The target was an ArsR family transcriptional regulator from Pseudomonadota.

Target sequence: MSAASVYKALGDPIRLEIVRRLASCNSSTLGELSQDLGVSRQGARKQIQVLVSAQLVHLTQCGRITEARLDHATLQQAQQHLDQLGKLWDQRLQALKDFAESHDNDT

Starting nanobody (both chains numbered sequentially): QVQLQESGGGLVAAGGSLRLSCAASGNIDIFFSVGWYRQAPGKERELVASIKGNGGTNYADSVKGRFTISRDNAKNTVYLAMASLKPEDTAVYYCAARRYVFDDDDDDAAKPKTYWGQGTQVTVSS

Folding the sequences together gives this model.
């Protein structure tokens, strides 16, 4: 998984709203998901397609109707990447603390 | 509509290397899969390698460890680095990109569609 491509796909207000809606429900139809996004029909479709390309959204055909679902594994992997950066920062802070404490002034 | 242009094919000695490029006329961010297929004379077209938007890859068993697919979204291009080439790799290599096509009259309908390039010949001499 490329974390950069996932973050790029999330770096848009319309795409974030689509993801938020899918996080709030088990699935949504394409029509429902596209409503009230403040963009044209084609604009909404383009944003959905970017999310599908980044593997944040999966489309499944249920007869004539296509349903969208959030890919929790992709989002979780992006979260884990951010967690790893936070742990590296914490380790650096702990190393700085250990260094400062080992260099206590006796004066 | 969407046009795919392959390049980088040619004649190479066995054990050699080539790098194929597939440039898309539009933004490749809309494709959920881009990949390479090949077709040798008298054989069916077969998947060689594919890459998803999140960087996930899939390879045919016959090319694992020798071929590497990569994606450059800034250049709208997908690459196939081919190493340790064998005469059995001789084929026309086609770029393929897959996206959803949304129904004009039905907001709830979409179908996957595959777009093909014209192909580039790779010939590996023994």
């Amino acid at each position: 998984m490329s974390a950069a491509s996932v973050y790029k796909a999330l770096g848009d207000p319309i795409r974030l709203e689509i993801v938020r809606r899918l996080a709030s429900c088990n699935s949504s139809t394409l029509g429902e998901l596209s409503q009230d996004l403040g963009v044209s029909r084609q604009g909404a479709r383009k944003q959905i397609q970017v999310l599908v390309s980044a593997q944040l959204v999966h489309l499944t055909q249920c007869g004539r109707i296509t349903e969208a679902r959030l890919d929790h594994a992709t989002l979780q992997q992006a979260q884990q990447h951010l967690d790893q950066l936070g742990k590296l920062w914490d380790q650096r802070l702990q190393a700085l603390k250990d260094f400062a404490e080992s260099h206590d002034n006796d004066t | 509509q969407v046009q795919l242009q392959e390049s980088g094919g040619g004649l190479v000695a066995a054990g050699g290397s080539l790098r194929l490029s597939c440039a898309a006329s539009g933004n490749i961010d809309i494709f959920f899969s881009v990949g390479w297929y090949r077709q040798a004379p008298g054989k069916e077209r077969e998947l060689v390698a594919s890459i998803k938007g999140n960087g996930g890859t899939n390879y045919a068993d016959s090319v694992k460890g020798r071929f590497t697919i990569s994606r450059d979204n800034a250049k709208n291009t997908v690459y196939l680095a081919m190493a340790s080439l064998k005469p059995e790799d001789t084929a026309v290599y086609y770029c393929a990109a897959r996206r959803y096509v949304f129904d004009d009259d039905d907001d709830d309908a979409a179908k996957p569609k595959t777009y093909w390039g014209q192909g580039t010949q790779v010939t590996v001499s023994s």

All structures and outcomes described here were computational predictions, not experimental measurements.

## Mutant 1

Phe32→Val/Asp108→His replaced a CDR1 ring lying against target Val52 and Ser53, and a CDR3 aspartate that hydrogen-bonded to target Thr29, Gly31 and Thr66. Carrying these substitutions, the binder was predicted to bind far worse than the starting design, which remained the incumbent. No reliable pose emerged. Histidine may have fitted poorly into the aspartate's polar network, although neither change was tested alone.

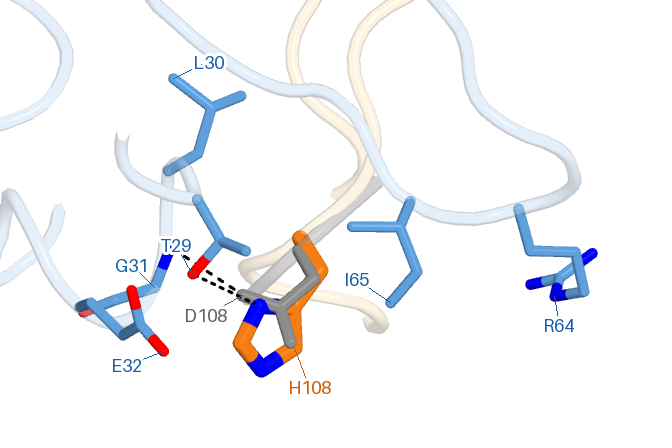
Asp108→His near target Thr29, Gly31 and Ile65, with the old side chain gray, the new one orange and target residues blue. Each close-up shows one of several predicted models, with close polar atoms joined by dashes; the description keeps to bonds found in a majority of the models.

## Mutant 2

Asp29→Arg/Tyr100→Phe/Asp106→Gly/Asp107→Trp spanned CDR1 and CDR3. Asp29 had bonded through its backbone to target Ser53, Tyr100 had contacted target Gln49, Val52 and Leu59, and the CDR3 aspartates had formed salt bridges with target Arg64 (Asp106) and Arg41 and Arg45 (Asp107). Following these substitutions, predicted binding was sharply reduced. The complex could not be placed confidently, plausibly because less negative charge faced the target's arginines.

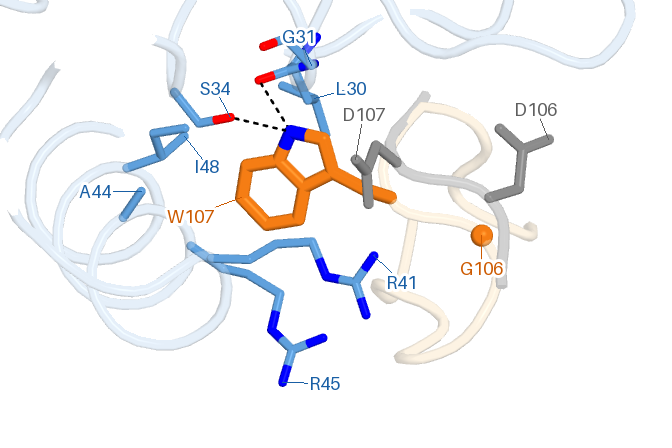
Asp107→Trp and Asp106→Gly, with target Gly31, Arg41 and Arg45.

## Mutant 3

Tyr100→Ser/Ala110→Tyr altered the CDR3 ring resting on target Val52 and Leu59, and an alanine whose backbone bonded to target Gln61 and Thr66. What this variant did to modelled binding was weaken it greatly, leaving no dependable pose. Serine may have exposed the hydrophobic patch, or tyrosine may have crowded a close backbone approach.

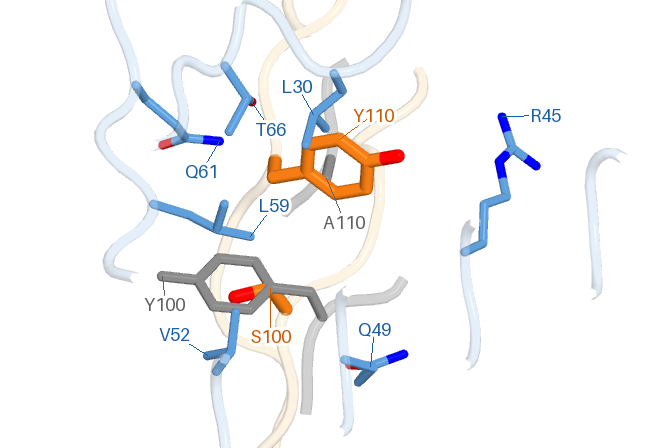
Ala110→Tyr and Tyr100→Ser overlaid on the earlier pose, with target Val52, Leu59, Gln61 and Thr66.

## Mutant 4

Gly55→Asp/Tyr100→Trp changed a CDR2 glycine without stable target contact and the tyrosine beside target Gln49, Val52 and Leu59. The predicted outcome for target engagement was an improvement, and this mutant became the incumbent. Asp55 rested against target Ser2, while Trp100 kept the backbone bond to Gln49 and lay across Leu59 and Gln61. The broader indole may have covered that strand better, but the added CDR2 contact could also have contributed.

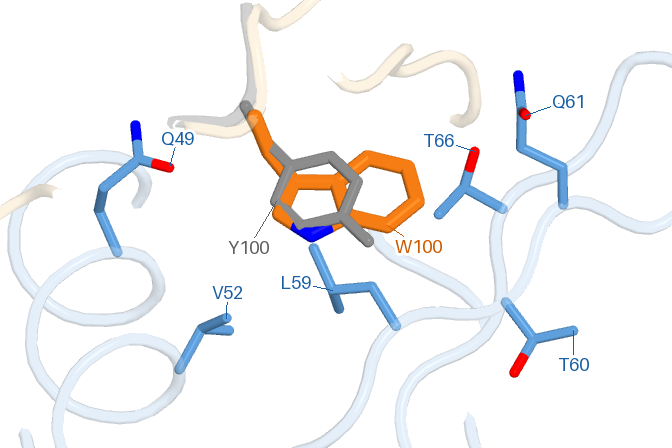
Tyr100→Trp, with target Gln49, Val52, Leu59 and Gln61.

## Mutant 5

Gly53→Leu/Asp55→Thr affected the CDR2 glycine that paired backbone to backbone with target Ser53, and the aspartate next to target Ser2. With this pair, the binder was expected to bind much worse than the incumbent. No credible pose was obtained. Glycine permits tight approaches and unusual backbone angles, either of which leucine might have prevented.

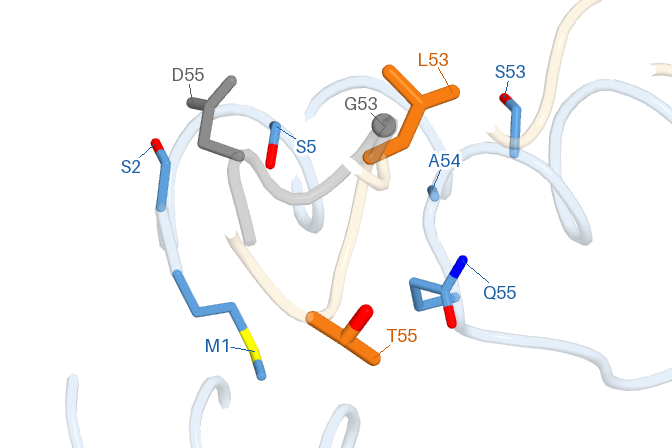
Gly53→Leu and Asp55→Thr overlaid on the earlier pose, with target Ser2, Ser53 and Gln55.

## Mutant 6

Phe102→Leu/Asp104→Arg replaced a CDR3 ring nestled against target Leu30, Arg45 and Gln49, and an aspartate whose backbone bonded to target Arg41. After these substitutions, computed binding fell steeply, and the pose was uncertain. Leucine offered less flat packing surface, and the new arginine may have been repelled by the target's own.

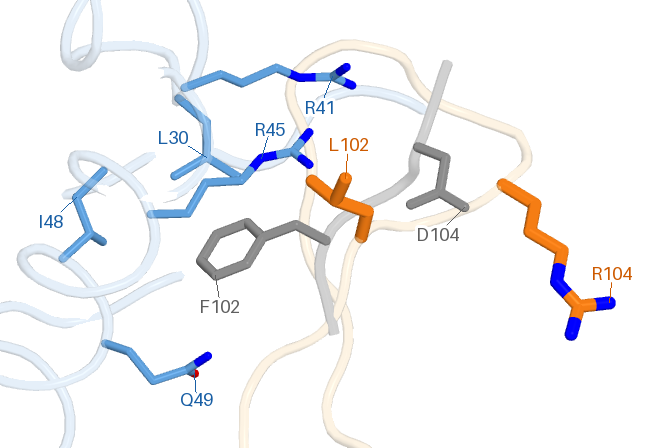
Phe102→Leu and Asp104→Arg overlaid on the earlier pose, with target Leu30, Arg41 and Arg45.

## Mutant 7

Ile30→Val/Lys52→Ser/Asp106→Asn/Ala109→Gly involved all three CDRs. On the target, Ile30 had contacted Gln49, Lys52 had contacted Gln55, Asp106 had formed a salt bridge with Arg64, and Ala109 had grazed Leu30, Arg64 and Thr66. The variant's predicted effect on binding was to improve it, making it the new incumbent.

Val30 and Gly109 made only light contact, Ser52 still met Gln55, and Asn106 bonded to the Arg64 backbone. Binder Asn54 and Asp108 gained hydrogen bonds to target Ala54 and Thr66, respectively, while Asp103 lost its bond to Arg41 and Asp107 its salt bridge with Arg45. Smaller side chains may have let the loops settle more closely, although no single substitution could be credited.

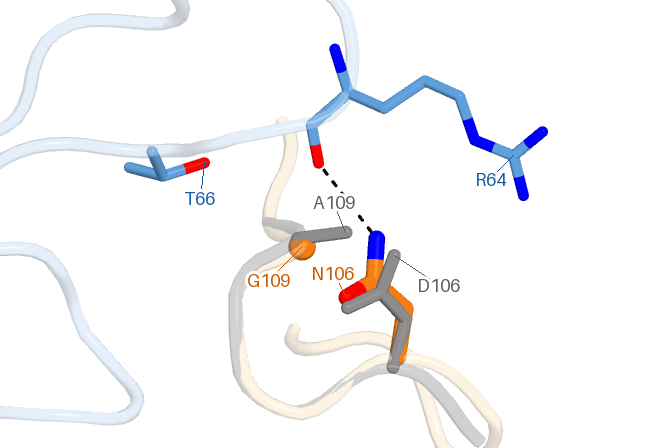
Asp106→Asn and Ala109→Gly, with target Arg64 and Thr66.

## Mutant 8

Phe102→Val/Asp103→Glu/Asp104→Gly/Asp107→Asn remodelled CDR3. Phe102 had lain against target Leu30, Arg45 and Gln49, the Asp103 and Asp104 backbones had bonded to Arg45 and Arg41, respectively, and Asp107 had paired with Arg41. The modelled outcome for engagement was a large loss, with no trustworthy pose. Removing the ring and two negative charges probably undermined both packing and electrostatic attraction.

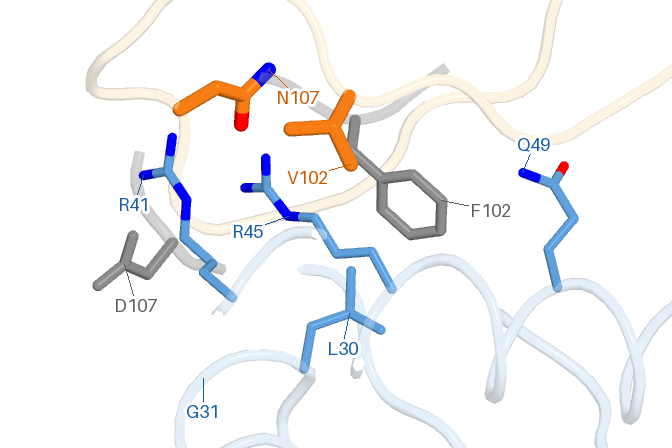
Phe102→Val and Asp107→Asn overlaid on the earlier pose, with target Leu30, Arg41 and Arg45.

## Mutant 9

Asp55→Gly/Asp108→Asn removed the CDR2 side chain touching target Ser2 and neutralized the CDR3 aspartate contacting target Thr29, Gly31, Ile65 and Thr66. Carrying both, the binder was predicted to bind worse than the incumbent. Gly55 made no lasting contact, and Asn108 kept most of the network but lost one bond to Thr66. Binder Ser52 gained a hydrogen bond to target Gln55. The amide appeared to mimic aspartate's shape, so the lost contacts or reduced negative charge may have been responsible.

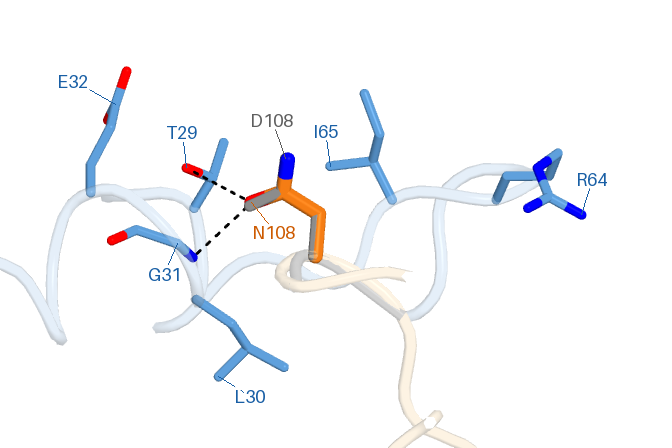
Asp108→Asn, with target Thr29, Gly31 and Ile65.

## Mutant 10

Asp104→Glu/Gly109→Leu/Ala110→Leu/Lys111→Arg enlarged four CDR3 residues. Asp104 had bonded through its backbone to target Arg41, and Ala110 to target Gln61 and Thr66. Gly109 had skirted Leu30, Arg64 and Thr66, and Lys111 had brushed Gln61. Following these changes, predicted binding was greatly reduced, and no pose was well supported. The adjacent leucines may have held the loop away from the target strands.

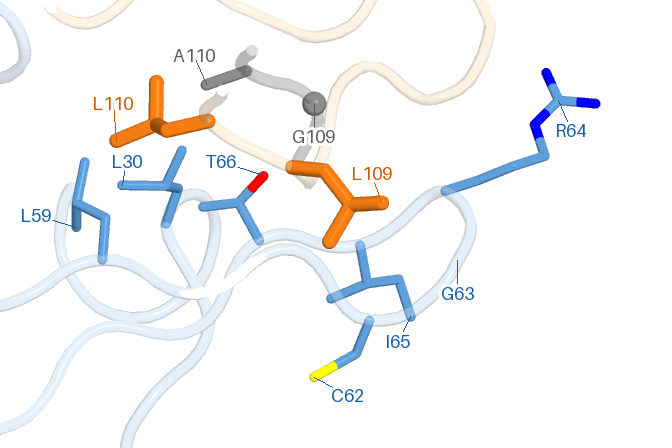
Ala110→Leu and Gly109→Leu overlaid on the earlier pose, with target Leu30, Arg64 and Thr66.

## Mutant 11

Ala110→Asn/Lys111→Thr changed the CDR3 alanine seated against target Thr66 and the lysine grazing target Gln61. What the variant did to computed binding was reduce it severely, without yielding a reliable pose. Tyrosine, leucine and asparagine at position 110 had each accompanied large losses, suggesting limited room there, though other substitutions were always present.

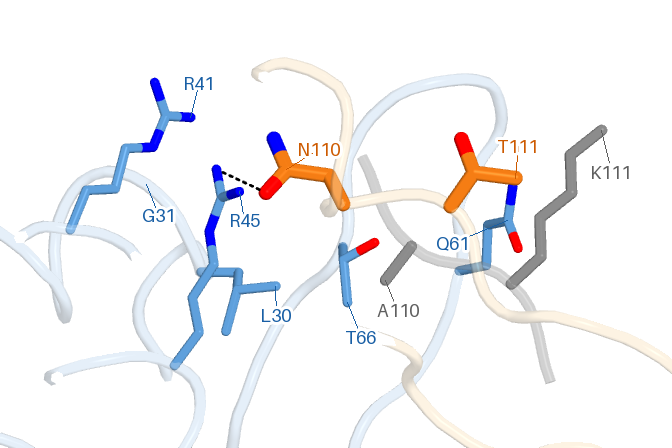
Ala110→Asn and Lys111→Thr, with target Gln61 and Thr66.

## Mutant 12

Asn54→Met/Asp55→Trp/Trp100→Ser/Asp107→Glu spanned CDR2 and CDR3. On the target, Asn54 had contacted Met1, Ser2, Ala54 and Gln55, Asp55 had touched Ser2, Trp100 had covered Leu59 and Gln61, and Asp107 had paired with Arg41. The expected outcome for engagement was a heavy loss, and the binder's placement was unresolved. Methionine could not reproduce asparagine's side-chain hydrogen bonding, and serine again removed the ring at position 100; either may have mattered.

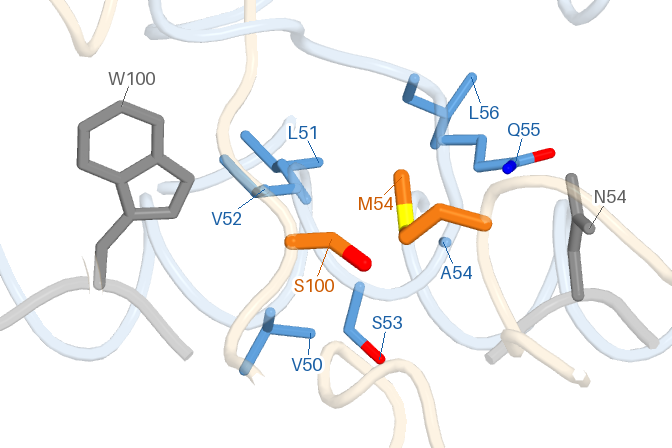
Asn54→Met and Trp100→Ser overlaid on the earlier pose, with target Val52, Ala54 and Gln55.

## Mutant 13

Asn106→Ile/Asp107→Glu replaced the CDR3 residues bonded to the target Arg64 backbone and salt-bridged to target Arg41, respectively. With these substitutions, the binder was modelled as binding worse than the incumbent. Ile106 only grazed Arg45, while Glu107 lay against Gly31 and bonded through its backbone to Arg45, without the salt bridge. Binder Asp108 also lost its bond to target Thr29. Charge was conserved, suggesting that side-chain length or polarity mattered here.

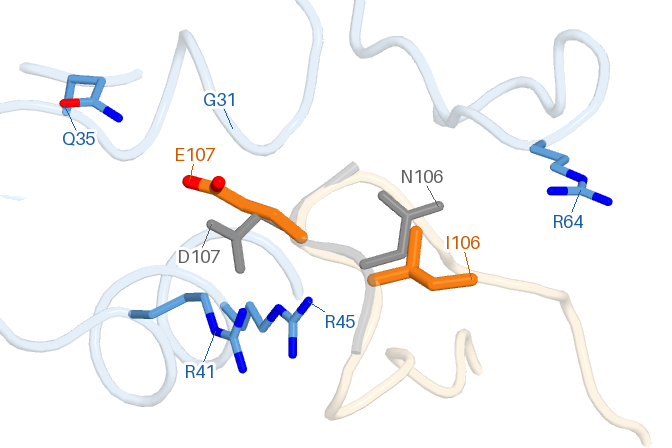
Asp107→Glu and Asn106→Ile, with target Gly31, Arg41, Arg45 and Arg64.

## Mutant 14

Asn106→Asp/Asp107→His changed the same CDR3 partners of target Arg64 and Arg41, moving the negative charge one position earlier. After this exchange, predicted binding was reduced. Asp106 made a backbone bond to target Arg45, and His107 stacked against and hydrogen-bonded to Arg41. These contacts apparently did not compensate for the lost salt bridge and Arg64 bond.

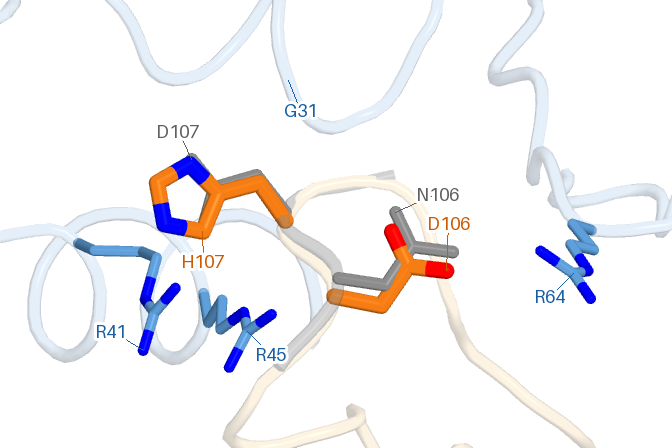
Asp107→His and Asn106→Asp, with target Arg41, Arg45 and Arg64.

## Mutant 15

Ser52→Phe/Asp103→Ala altered a CDR2 serine beside target Gln55 and a CDR3 aspartate whose backbone bonded to target Arg45. The variant's modelled effect on binding was a large reduction. Both contacts persisted, although binder Asp29 lost its bond to target Ser53. The contacts did not readily explain so large a drop; added bulk or lost charge may have contributed.

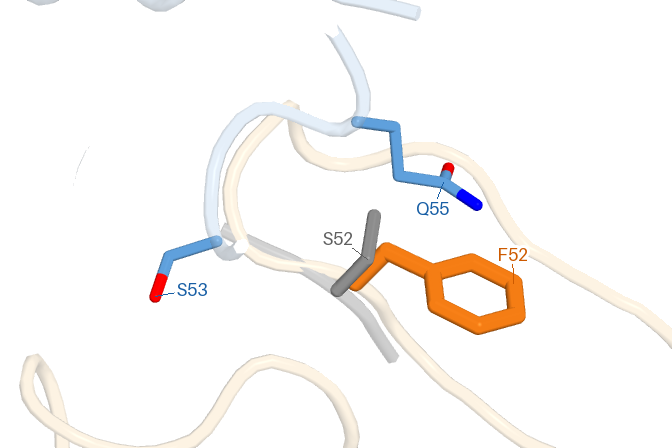
Ser52→Phe, with target Ser53 and Gln55.

## Mutant 16

Asp29→Glu/Phe32→Val changed the CDR1 residues that bonded through the backbone to target Ser53 and rested on target Val52, respectively. The predicted outcome for engagement was an improvement, and this mutant replaced the incumbent. Glu29 lightly touched target Lys8 and Ser53, Val32 grazed target Val52, Ser53 and Gln55, and binder Trp100 lost its bond to Gln49. These lighter contacts did not explain the gain. The tolerance of Val32 pointed toward His108 as the liability in mutant 1, although the backgrounds differed.

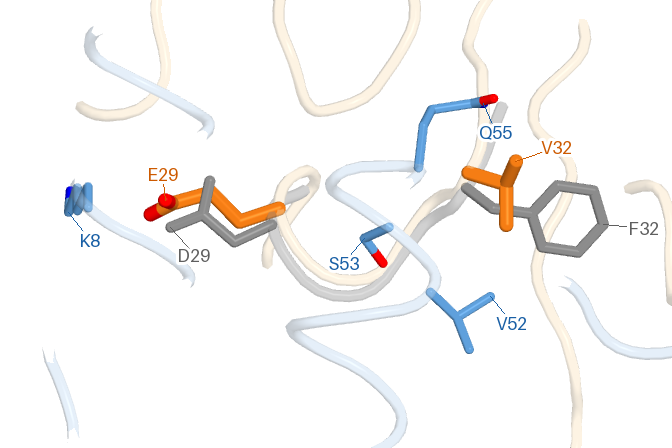
Phe32→Val and Asp29→Glu, with target Lys8, Val52, Ser53 and Gln55.

## Features favored by the predictions

The best design was mutant 16, which combined its substitutions with those of mutants 4 and 7. It was predicted to bind far better than the starting nanobody, with moderate confidence in the interface.

Final sequence: QVQLQESGGGLVAAGGSLRLSCAASGNIEVFVSVGWYRQAPGKERELVASISGNDGTNYADSVKGRFTISRDNAKNTVYLAMASLKPEDTAVYYCAARRWVFDDDNDDGAKPKTYWGQGTQVTVSS

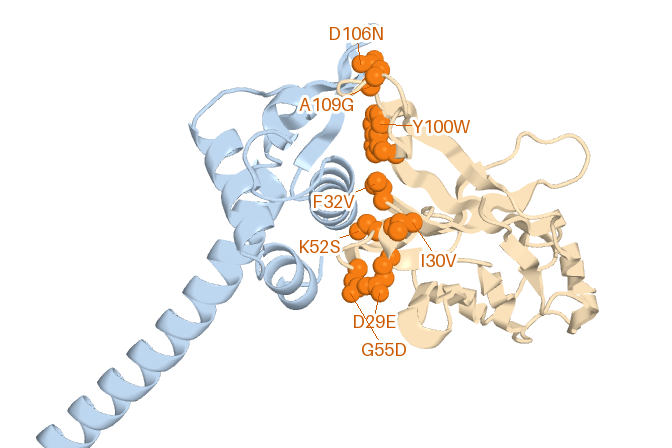
The whole final complex, with the target pale blue, the binder pale orange and side chains differing from the start as orange spheres.

Because substitutions were always grouped, the preferences at individual positions remained inferences. CDR3 carried most of the interface. The predictions favored aromatic side chains at two positions: Trp100 over target Leu59 and Gln61, and Phe102 against target Leu30, Arg45, Ile48 and Gln49. They also favored short acidic residues, with Asp107 salt-bridged to target Arg41, Asp108 bonded to target Thr29, Gly31 and Thr66, and Asp103 and Asp104 beside the target arginines. Neutral, polar Asn106 suited the target Arg64 backbone, while small Gly109 and Ala110 suited the approach to target Thr66.

In CDR2, the predictions favored compact Ser52 and Gly53 beside target Gln55 and Ser53, with polar Asn54 and Asp55 engaging the target's N-terminal residues and Ala54. CDR1 accommodated valines at positions 30 and 32, with the Val30 backbone bonding to target Ser53. The changes to avoid, by these predictions, were removing either CDR3 ring, adding bulk at binder positions 53, 109 or 110, placing positive charge near the target arginines, and replacing Asp107 or Asp108, even with close chemical relatives.